# Side-chain substitutions in a minibinder against a DUF2795 protein

A surface that mixes small nonpolar groups with amides, hydroxyls and lysines poses a chemical problem: a binder must cover the carbon without stranding the polar groups away from water. A bacterial DUF2795 domain-containing protein presented such a surface to a helical minibinder of 94 residues.

Target sequence: MAQQQRHPAPGPRTPNPVQVQKYLGGIDYPAGKEDIVKRAHAEGADKTVMDALERIPDQEYSSPTAVSKALGQLH

Starting binder: MSKMERKILLMRELRKLGDEYYRLLKKGDDEGMRRLKEEIVRKIMPIYMEYSDGEVSEEDVADYVRLELKGMSKESFKSDFEFLVEQLAELIDQ

Structure prediction before any mutation:
């Protein structure tokens, strides 16, 4: 079945924040971007999640909510 | 009723719940907050289950919503909750 013919694929433009936070469980905040990316990778996050996390601003994140907001701001 | 009208009504209902949650947060009404948190979970759940791409369970969605609400401080609550509502609206529009 062709997946892209009818609609623009719901691509990795804005990953589902539920999926992202699933992989970031147990992180100690505050946490930097590198720590967040490493944690997600270690937890086996898929390519879609990893690609999105690589794109968040390189800054310190004070809470899971701050990470979710950064992901939502990737246009 | 159109999809857009249903979306607008749902987003309005979510904002109303957020306003009430904020009042309870300021009062320190922990029992009220717990009850309202679960109502917010129930309202958000169908959005993620219908518009998510697959591997999230109802438990995952509930845990996420509870985590997000817990992370919203008194000082940032209105902006954080509004951002959550806007993300859900965009998810529906996809």
């Amino acid at each position: 079945m062709a997946q892209q013919q009818r609609h623009p694929a719901p691509g990795p433009r804005t990953p589902n924040p539920v999926q992202v936070q699933k992989y970031l469980g147990g992180i100690d905040y505050p946490a930097g971007k590198e720590d967040i990316v490493k944690r997600a990778h270690a937890e086996g996050a898929d390519k879609t999640v990893m690609d999105a996390l690589e794109r968040i601003p390189d800054q310190e994140y004070s809470s899971p909510t701050a990470v979710s907001k950064a992901l939502g701001q990737l246009h | 009723m159109s999809k857009m009208e249903r979306k607008i009504l749902l987003m309005r209902e979510l904002r109303k719940l957020g306003d009430e949650y904020y009042r309870l947060l300021k009062k320190g009404d922990d029992e009220g907050m717990r009850r309202l948190k679960e109502e917010i979970v129930r309202k958000i759940m169908p959005i993620y289950m219908e518009y998510s791409d697959g591997e999230v369970s109802e438990e995952d969605v509930a845990d996420y919503v509870r985590l997000e609400l817990k992370g919203m401080s008194k000082e940032s609550f209105k902006s954080d909750f509004e951002f959550l509502v806007e993300q859900l609206a965009e998810l529906i529009d996809q």

All structures and outcomes were computed rather than measured, reflecting a model's assessment of each interface.

At the start, binder Tyr48, Val56 and Tyr64 gathered around target Val18, and binder Asp60 paired with Lys22 on the same target helix. Binder Leu67, Glu68, Asp80 and Phe83 faced a second target helix carrying Pro64, Thr65, Ser68 and Lys69. Each variant was made from the best design so far, called the template, and compared with it.

## E55N, D60Y, D80L and F83Y

Versus the template, the variant with E55N, D60Y, D80L and F83Y was predicted to be the weaker binder. Binder Asp60 and Asp80 had formed salt bridges with target Lys22 and Lys69, which tyrosine and leucine cannot do. That loss may have mattered, but the variant could not be placed reliably, so its contacts were unknown.

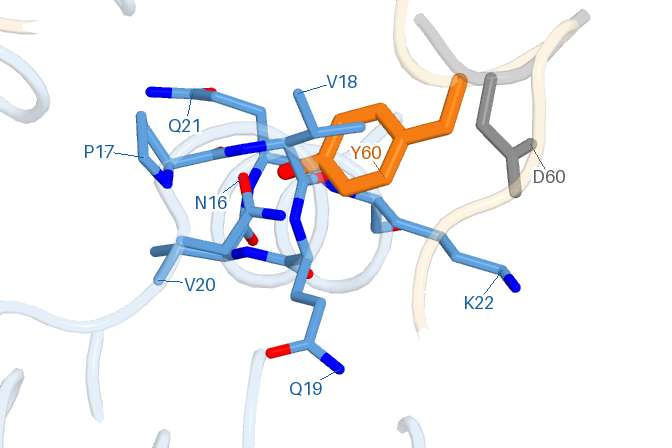
D60Y overlaid on the template's pose near target Asn16 to Lys22, with the old side chain gray, the new one orange and target residues blue. Throughout, dashed lines are the polar contacts of just the one model drawn; the text counts only contacts that most of the models share.

## E68M

With E68M, binding was expected to be far better. The binder's glutamate, on helix 3, had touched target Thr65 and hydrogen-bonded to target Ser68. Methionine lay against target Gln21, Pro64 and Thr65, and backbone hydrogen bonds appeared from binder Met68 to target Thr65 and from binder Gly71 to target Ser63. A flexible nonpolar chain probably suited this patch because it covered the proline ring without the cost of burying a charge. The variant became the template.

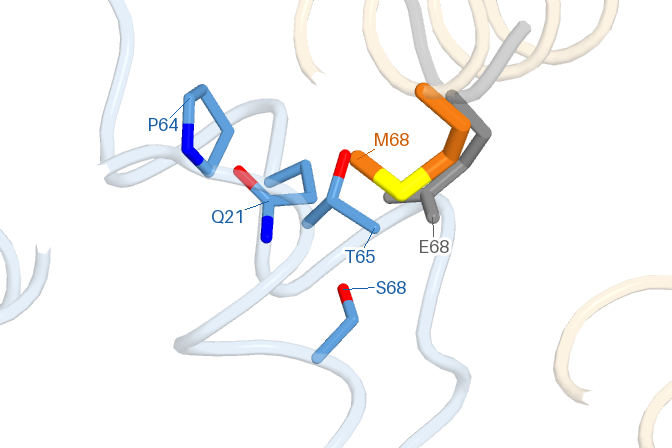
E68M beside target Gln21, Pro64, Thr65 and Ser68.

## D80V and F83Q

Together, D80V and F83Q seemed to diminish predicted affinity greatly. On binder helix 4, Asp80 had met target Thr65 and Lys69, while Phe83 had covered target Ser68 and Lys69. No dependable bound structure emerged, so the lost charge and the lost ring both remained possible causes.

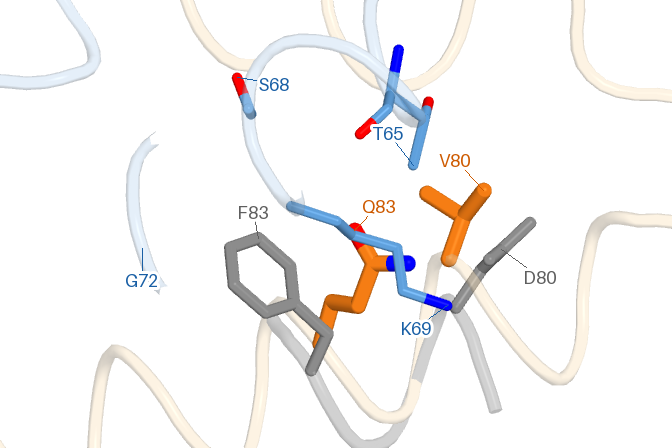
F83Q and D80V overlaid on the template's pose by target Thr65, Ser68, Lys69 and Gly72.

## M68Q

According to the model, M68Q likely diminished binding. Glutamine hydrogen-bonded to both the side chain and backbone of target Thr65, but gave up methionine's packing against target Gln21, Pro64 and Thr65. The bond from binder Gly71 to target Ser63 also disappeared. Since the two side chains are similar in length, nonpolar coverage appeared to be worth more here than added hydrogen bonds. Methionine stayed.

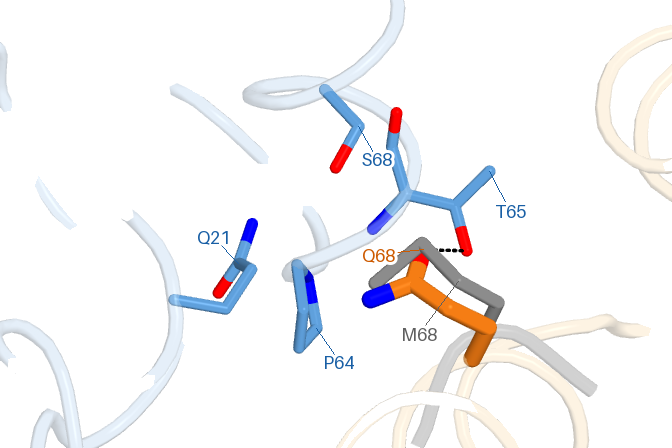
M68Q with target Gln21, Pro64, Thr65 and Ser68.

## D53K, E55Q, D60Q and S79D

In this binder, D53K, E55Q, D60Q and S79D reduced computed binding. Binder Gln60 only grazed target Lys22, where aspartate had made a salt bridge, and binder Asp79 lost serine's hydrogen bond to target Lys69. In the binder's loop, Gln55 gained a backbone hydrogen bond to target Gln19, while position 53 had no lasting contact before or after. The weakened hold on the lysines was a plausible cause.

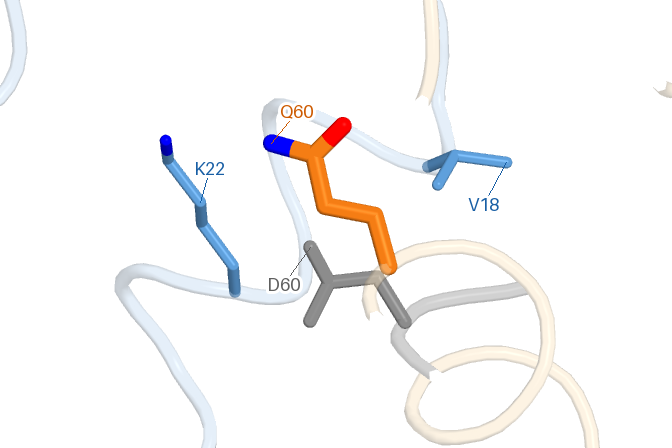
D60Q near target Val18 and Lys22.

## E50K, L67I, F83V and Q87D

The variant carrying E50K, L67I, F83V and Q87D was predicted to bind more tightly, and it became the template. Binder Val83 touched target Thr65 as well as the Ser68 and Lys69 that phenylalanine had covered, suggesting that a compact side chain fitted this helix. Binder Ile67 kept target Pro64 but released Gln21, binder Asp87 stayed against target Pro17, and binder position 50 remained outside the interface.

Elsewhere, binder Glu55 gained a backbone hydrogen bond to target Lys22 but approached the like charge of target Asp46. Binder Asp80 lost its salt bridge to target Lys69, so that pairing appeared dispensable.

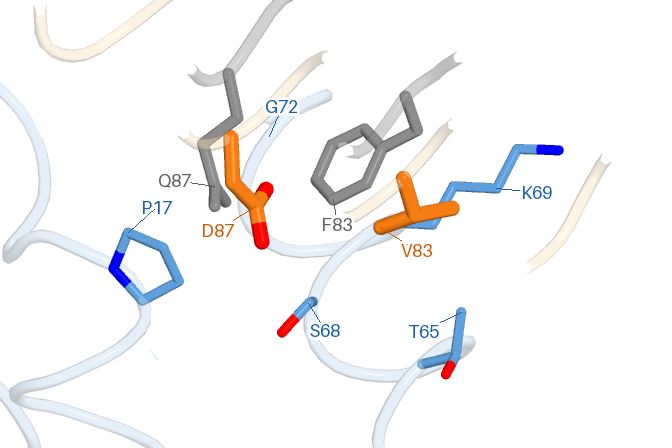
F83V and Q87D with target Pro17, Thr65, Ser68, Lys69 and Gly72.

## Y48L, I67F, M72T and D80G

Against the template, the Y48L, I67F, M72T and D80G variant was modelled as a much weaker binder. Binder Phe67 met target Gln21 instead of Pro64, and binder Leu48 kept target Val18 while trading Asn16 for Pro17. Target Thr65 lost most of its contact with binder position 80 and its faint contact with binder position 72. Uncovering target Pro64 and Thr65 may have been costly, although hydrogen bonds from binder Ser52 and Glu55 vanished too.

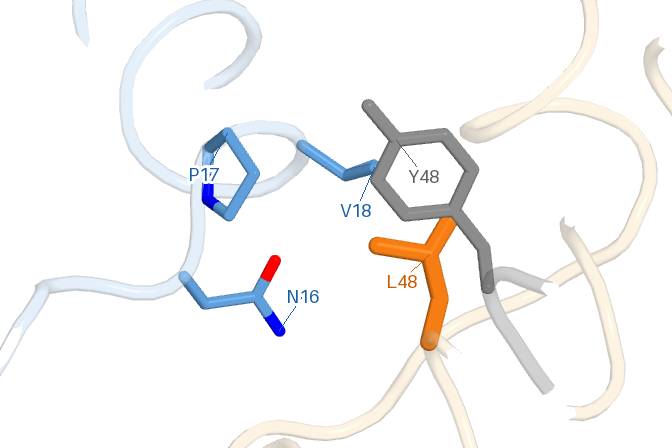
Y48L beside target Asn16, Pro17 and Val18.

## E55K and D60L

When E55K and D60L were made, binding was expected to be far poorer. Binder Glu55 had hydrogen-bonded to target Gln19 and Lys22, and binder Asp60 had paired with that lysine. The model found no convincing arrangement for the variant. Removing both acids near a positive charge was a possible explanation, but neither substitution could be blamed alone.

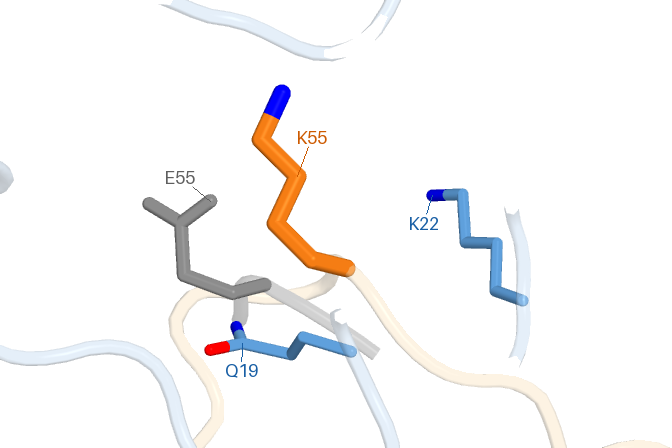
E55K near target Gln19 and Lys22.

## D87Q

D87Q, a return to the starting residue, seemed to diminish modelled affinity. Both side chains rested on target Pro17, while binder Glu55 lost its backbone hydrogen bond to target Lys22. The local contacts did not explain the preference, but this isolated reversal suggested that aspartate had contributed to the earlier gain.

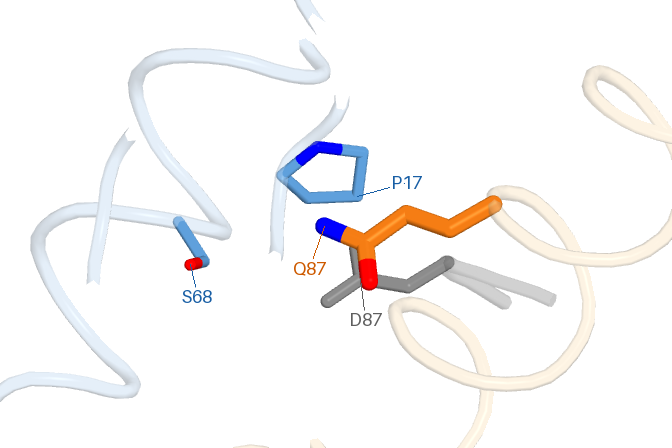
D87Q with target Pro17 and Ser68.

## M68Q alongside Val83 and Asp87

By the model's account, M68Q likely diminished binding greatly on this template. Methionine's packing against target Pro64, Thr65 and Ser68 gave way to a hydrogen bond to that serine. The binder shifted, and its Asp80 and Val83 came away from target Thr65. The salt bridge from binder Asp80 to target Lys69 returned, yet polar contacts again appeared unable to replace the packing.

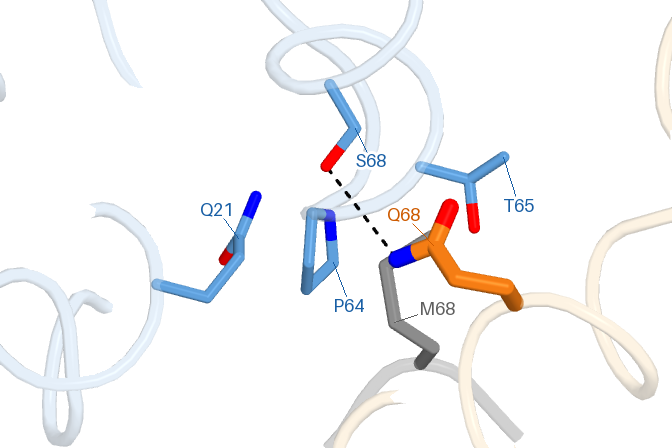
M68Q among target Gln21, Pro64, Thr65 and Ser68.

## Y64M and G71N

In this binder, Y64M and G71N sharply reduced predicted binding. Binder Tyr64 had spanned target Pro17, Val18 and Gln21, and binder Gly71 had brushed target Ser63, Pro64 and Thr65. Methionine lacks a broad ring, and asparagine needs more room than glycine. Either could have disturbed the fit, but there was no trustworthy structure to check.

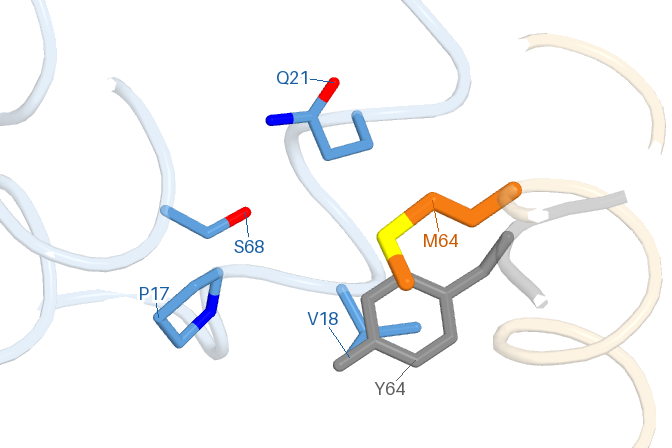
Y64M beside target Pro17, Val18, Gln21 and Ser68.

## D60E and D80L

With D60E and D80L, the binder was predicted to hold the target far more loosely, and its placement was uncertain. Glutamate kept the charge that had paired with target Lys22 but lengthened its reach, while leucine replaced a short polar group beside target Thr65. Preserving the charge at binder position 60 was thus not enough to protect this pair of substitutions.

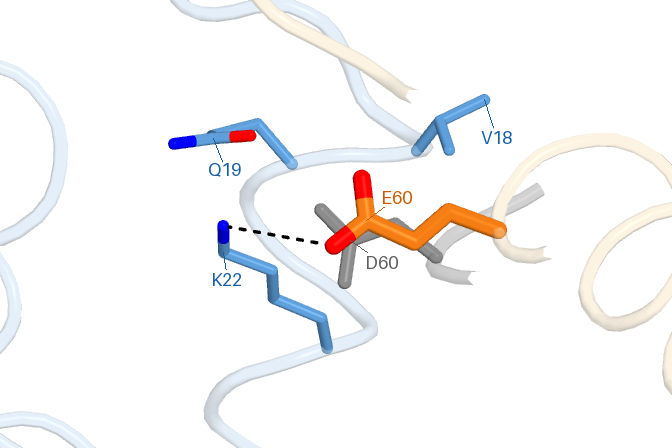
D60E near target Val18, Gln19 and Lys22.

## E55Q, Y64E, M68Q and G71T

Compared with the template, the E55Q, Y64E, M68Q and G71T variant was computed to be much the weaker binder. Polar side chains replaced both the ring over target Pro17 and Val18 and the methionine over target Pro64 and Thr65. This probably stripped binder helix 3 of much of its nonpolar grip, though the new contacts could not be established.

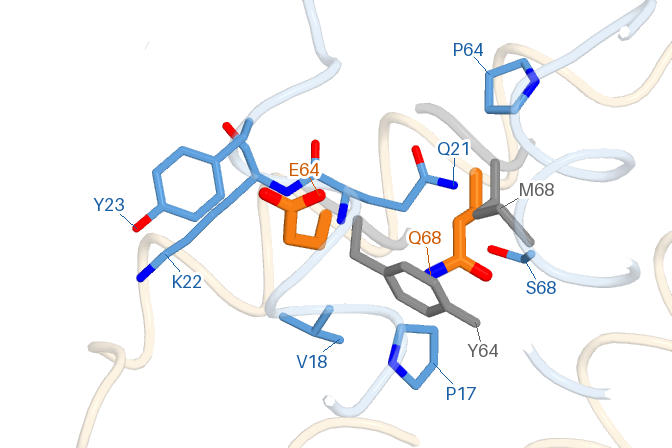
Y64E and M68Q overlaid on the template's pose near target Pro17, Val18, Gln21, Pro64 and Ser68.

## Y48V, Y64F, D80T and E90Y

Once Y48V, Y64F, D80T and E90Y were made, binding was expected to be poorer. Binder Phe64 and Thr80 kept their predecessors' packing partners, and binder Tyr90 reached target Pro17 and hydrogen-bonded to the backbone of target Thr14. However, binder Val48 lost tyrosine's contact with target Asn16 and Val18, and hydrogen bonds from binder Ser52 and Glu55 disappeared. The gains apparently fell short of the losses, and the template was kept.

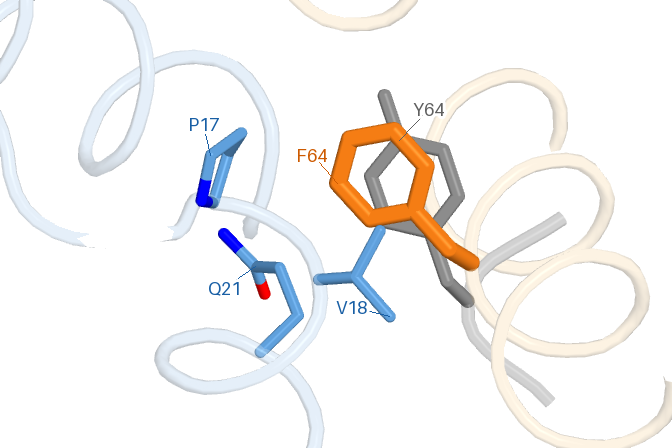
Y64F with target Pro17, Val18 and Gln21.

## Y48L and E55K

Y48L with E55K seemed to enhance predicted affinity, and both were carried forward. Binder Leu48 made no lasting target contact. Binder Lys55 only brushed target Gln19, giving up glutamate's hydrogen bonds but also its like-charge approach to target Asp46. The binder shifted, so that its Ile67 reached target Gly25 and its Asp87 formed a backbone hydrogen bond to target Asn16 and a hydrogen bond to target Ser68.

Relieved repulsion and the new seating may have outweighed the lost contacts. Each substitution had earlier appeared in a losing variant, which showed how little a group's outcome can reveal about one member.

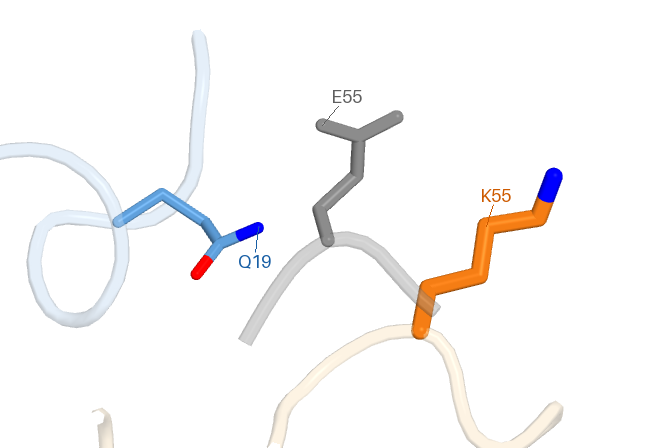
E55K beside target Gln19.

## M45R and Q94I

The model indicated that M45R and Q94I likely enhanced binding, and this variant became the template. At the binder's C-terminus, Ile94 settled against target Gln19, whereas the old glutamine had lacked a steady partner. Binder position 45 stayed out of contact. The added packing was the more visible explanation, although an effect of arginine's charge could not be excluded.

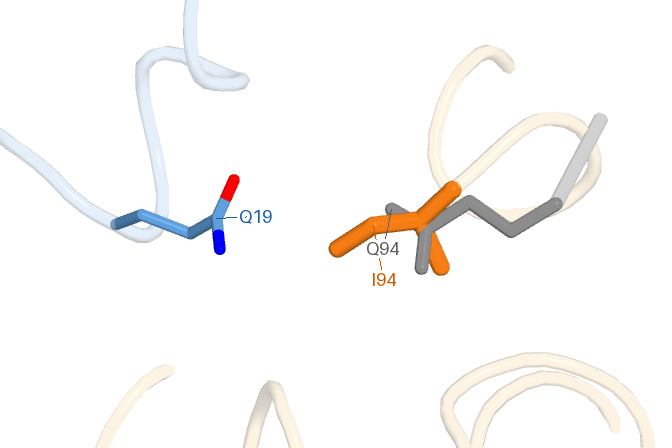
Q94I next to target Gln19.

## K55E and M72Y

In this binder, K55E and M72Y greatly reduced computed binding. Both positions touched the target only lightly before and after, but the binder moved. Its Ile67 left target Pro64, its Met68 left target Ser68, and its Asp87 lost the backbone bond to target Asn16. The restored negative charge or the bulky ring may have unseated these central contacts from the edge of the site.

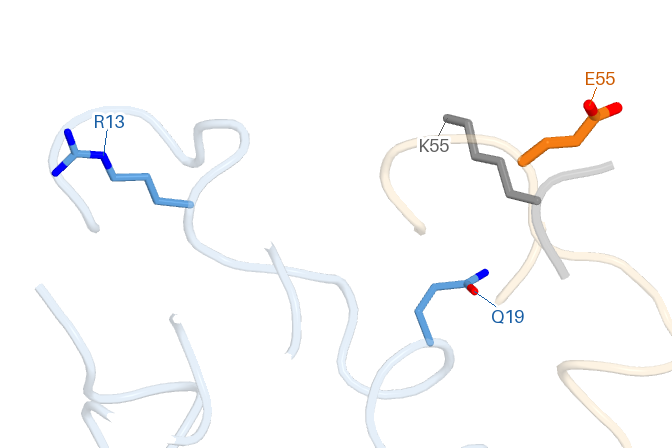
K55E near target Arg13 and Gln19.

## The resulting design

The best design was the variant that added M45R and Q94I, and it was predicted to bind far better than the start. In all, it carried M45R, Y48L, E50K, E55K, L67I, E68M, F83V, Q87D and Q94I.

Final binder: MSKMERKILLMRELRKLGDEYYRLLKKGDDEGMRRLKEEIVRKIRPILMKYSDGKVSEEDVADYVRIMLKGMSKESFKSDFEVLVEDLAELIDI

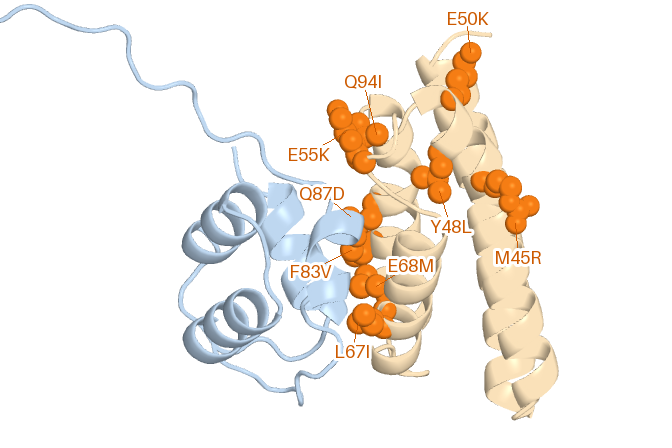
The final complex, with the target pale blue, the binder pale orange and the side chains that differ from the start as orange spheres.

## What this target wanted from a binder

The predictions favored nonpolar coverage from binder helix 3. The clearest case was binder Met68 over target Pro64, Thr65 and Ser68, where methionine beat both glutamate and glutamine in single substitutions. Beside it, binder Tyr64 laid an aromatic ring across target Pro17, Val18 and Gln21, and binder Ile67 covered target Gly25 and Pro64.

Around this core, the favored binder placed short acids: Asp60 paired with target Lys22, Asp80 against target Thr65, and Asp87 by target Asn16, Pro17 and Ser68. Of these, only position 87 was tested alone. Branched nonpolar residues completed the interface, with binder Val83 on target Thr65, Ser68 and Lys69, binder Leu91 on target Asn16 and Val18, and binder Val56 and Ile94 on target Gln19. Lysine at binder position 55 was favored in company with Leu48.

The predictions argued most directly against a polar side chain at binder position 68, even one that added hydrogen bonds. They also cautioned against replacing binder Asp60, Tyr64, Gly71, Met72 or Asp80, since every variant that did so fared worse, though always with other substitutions present.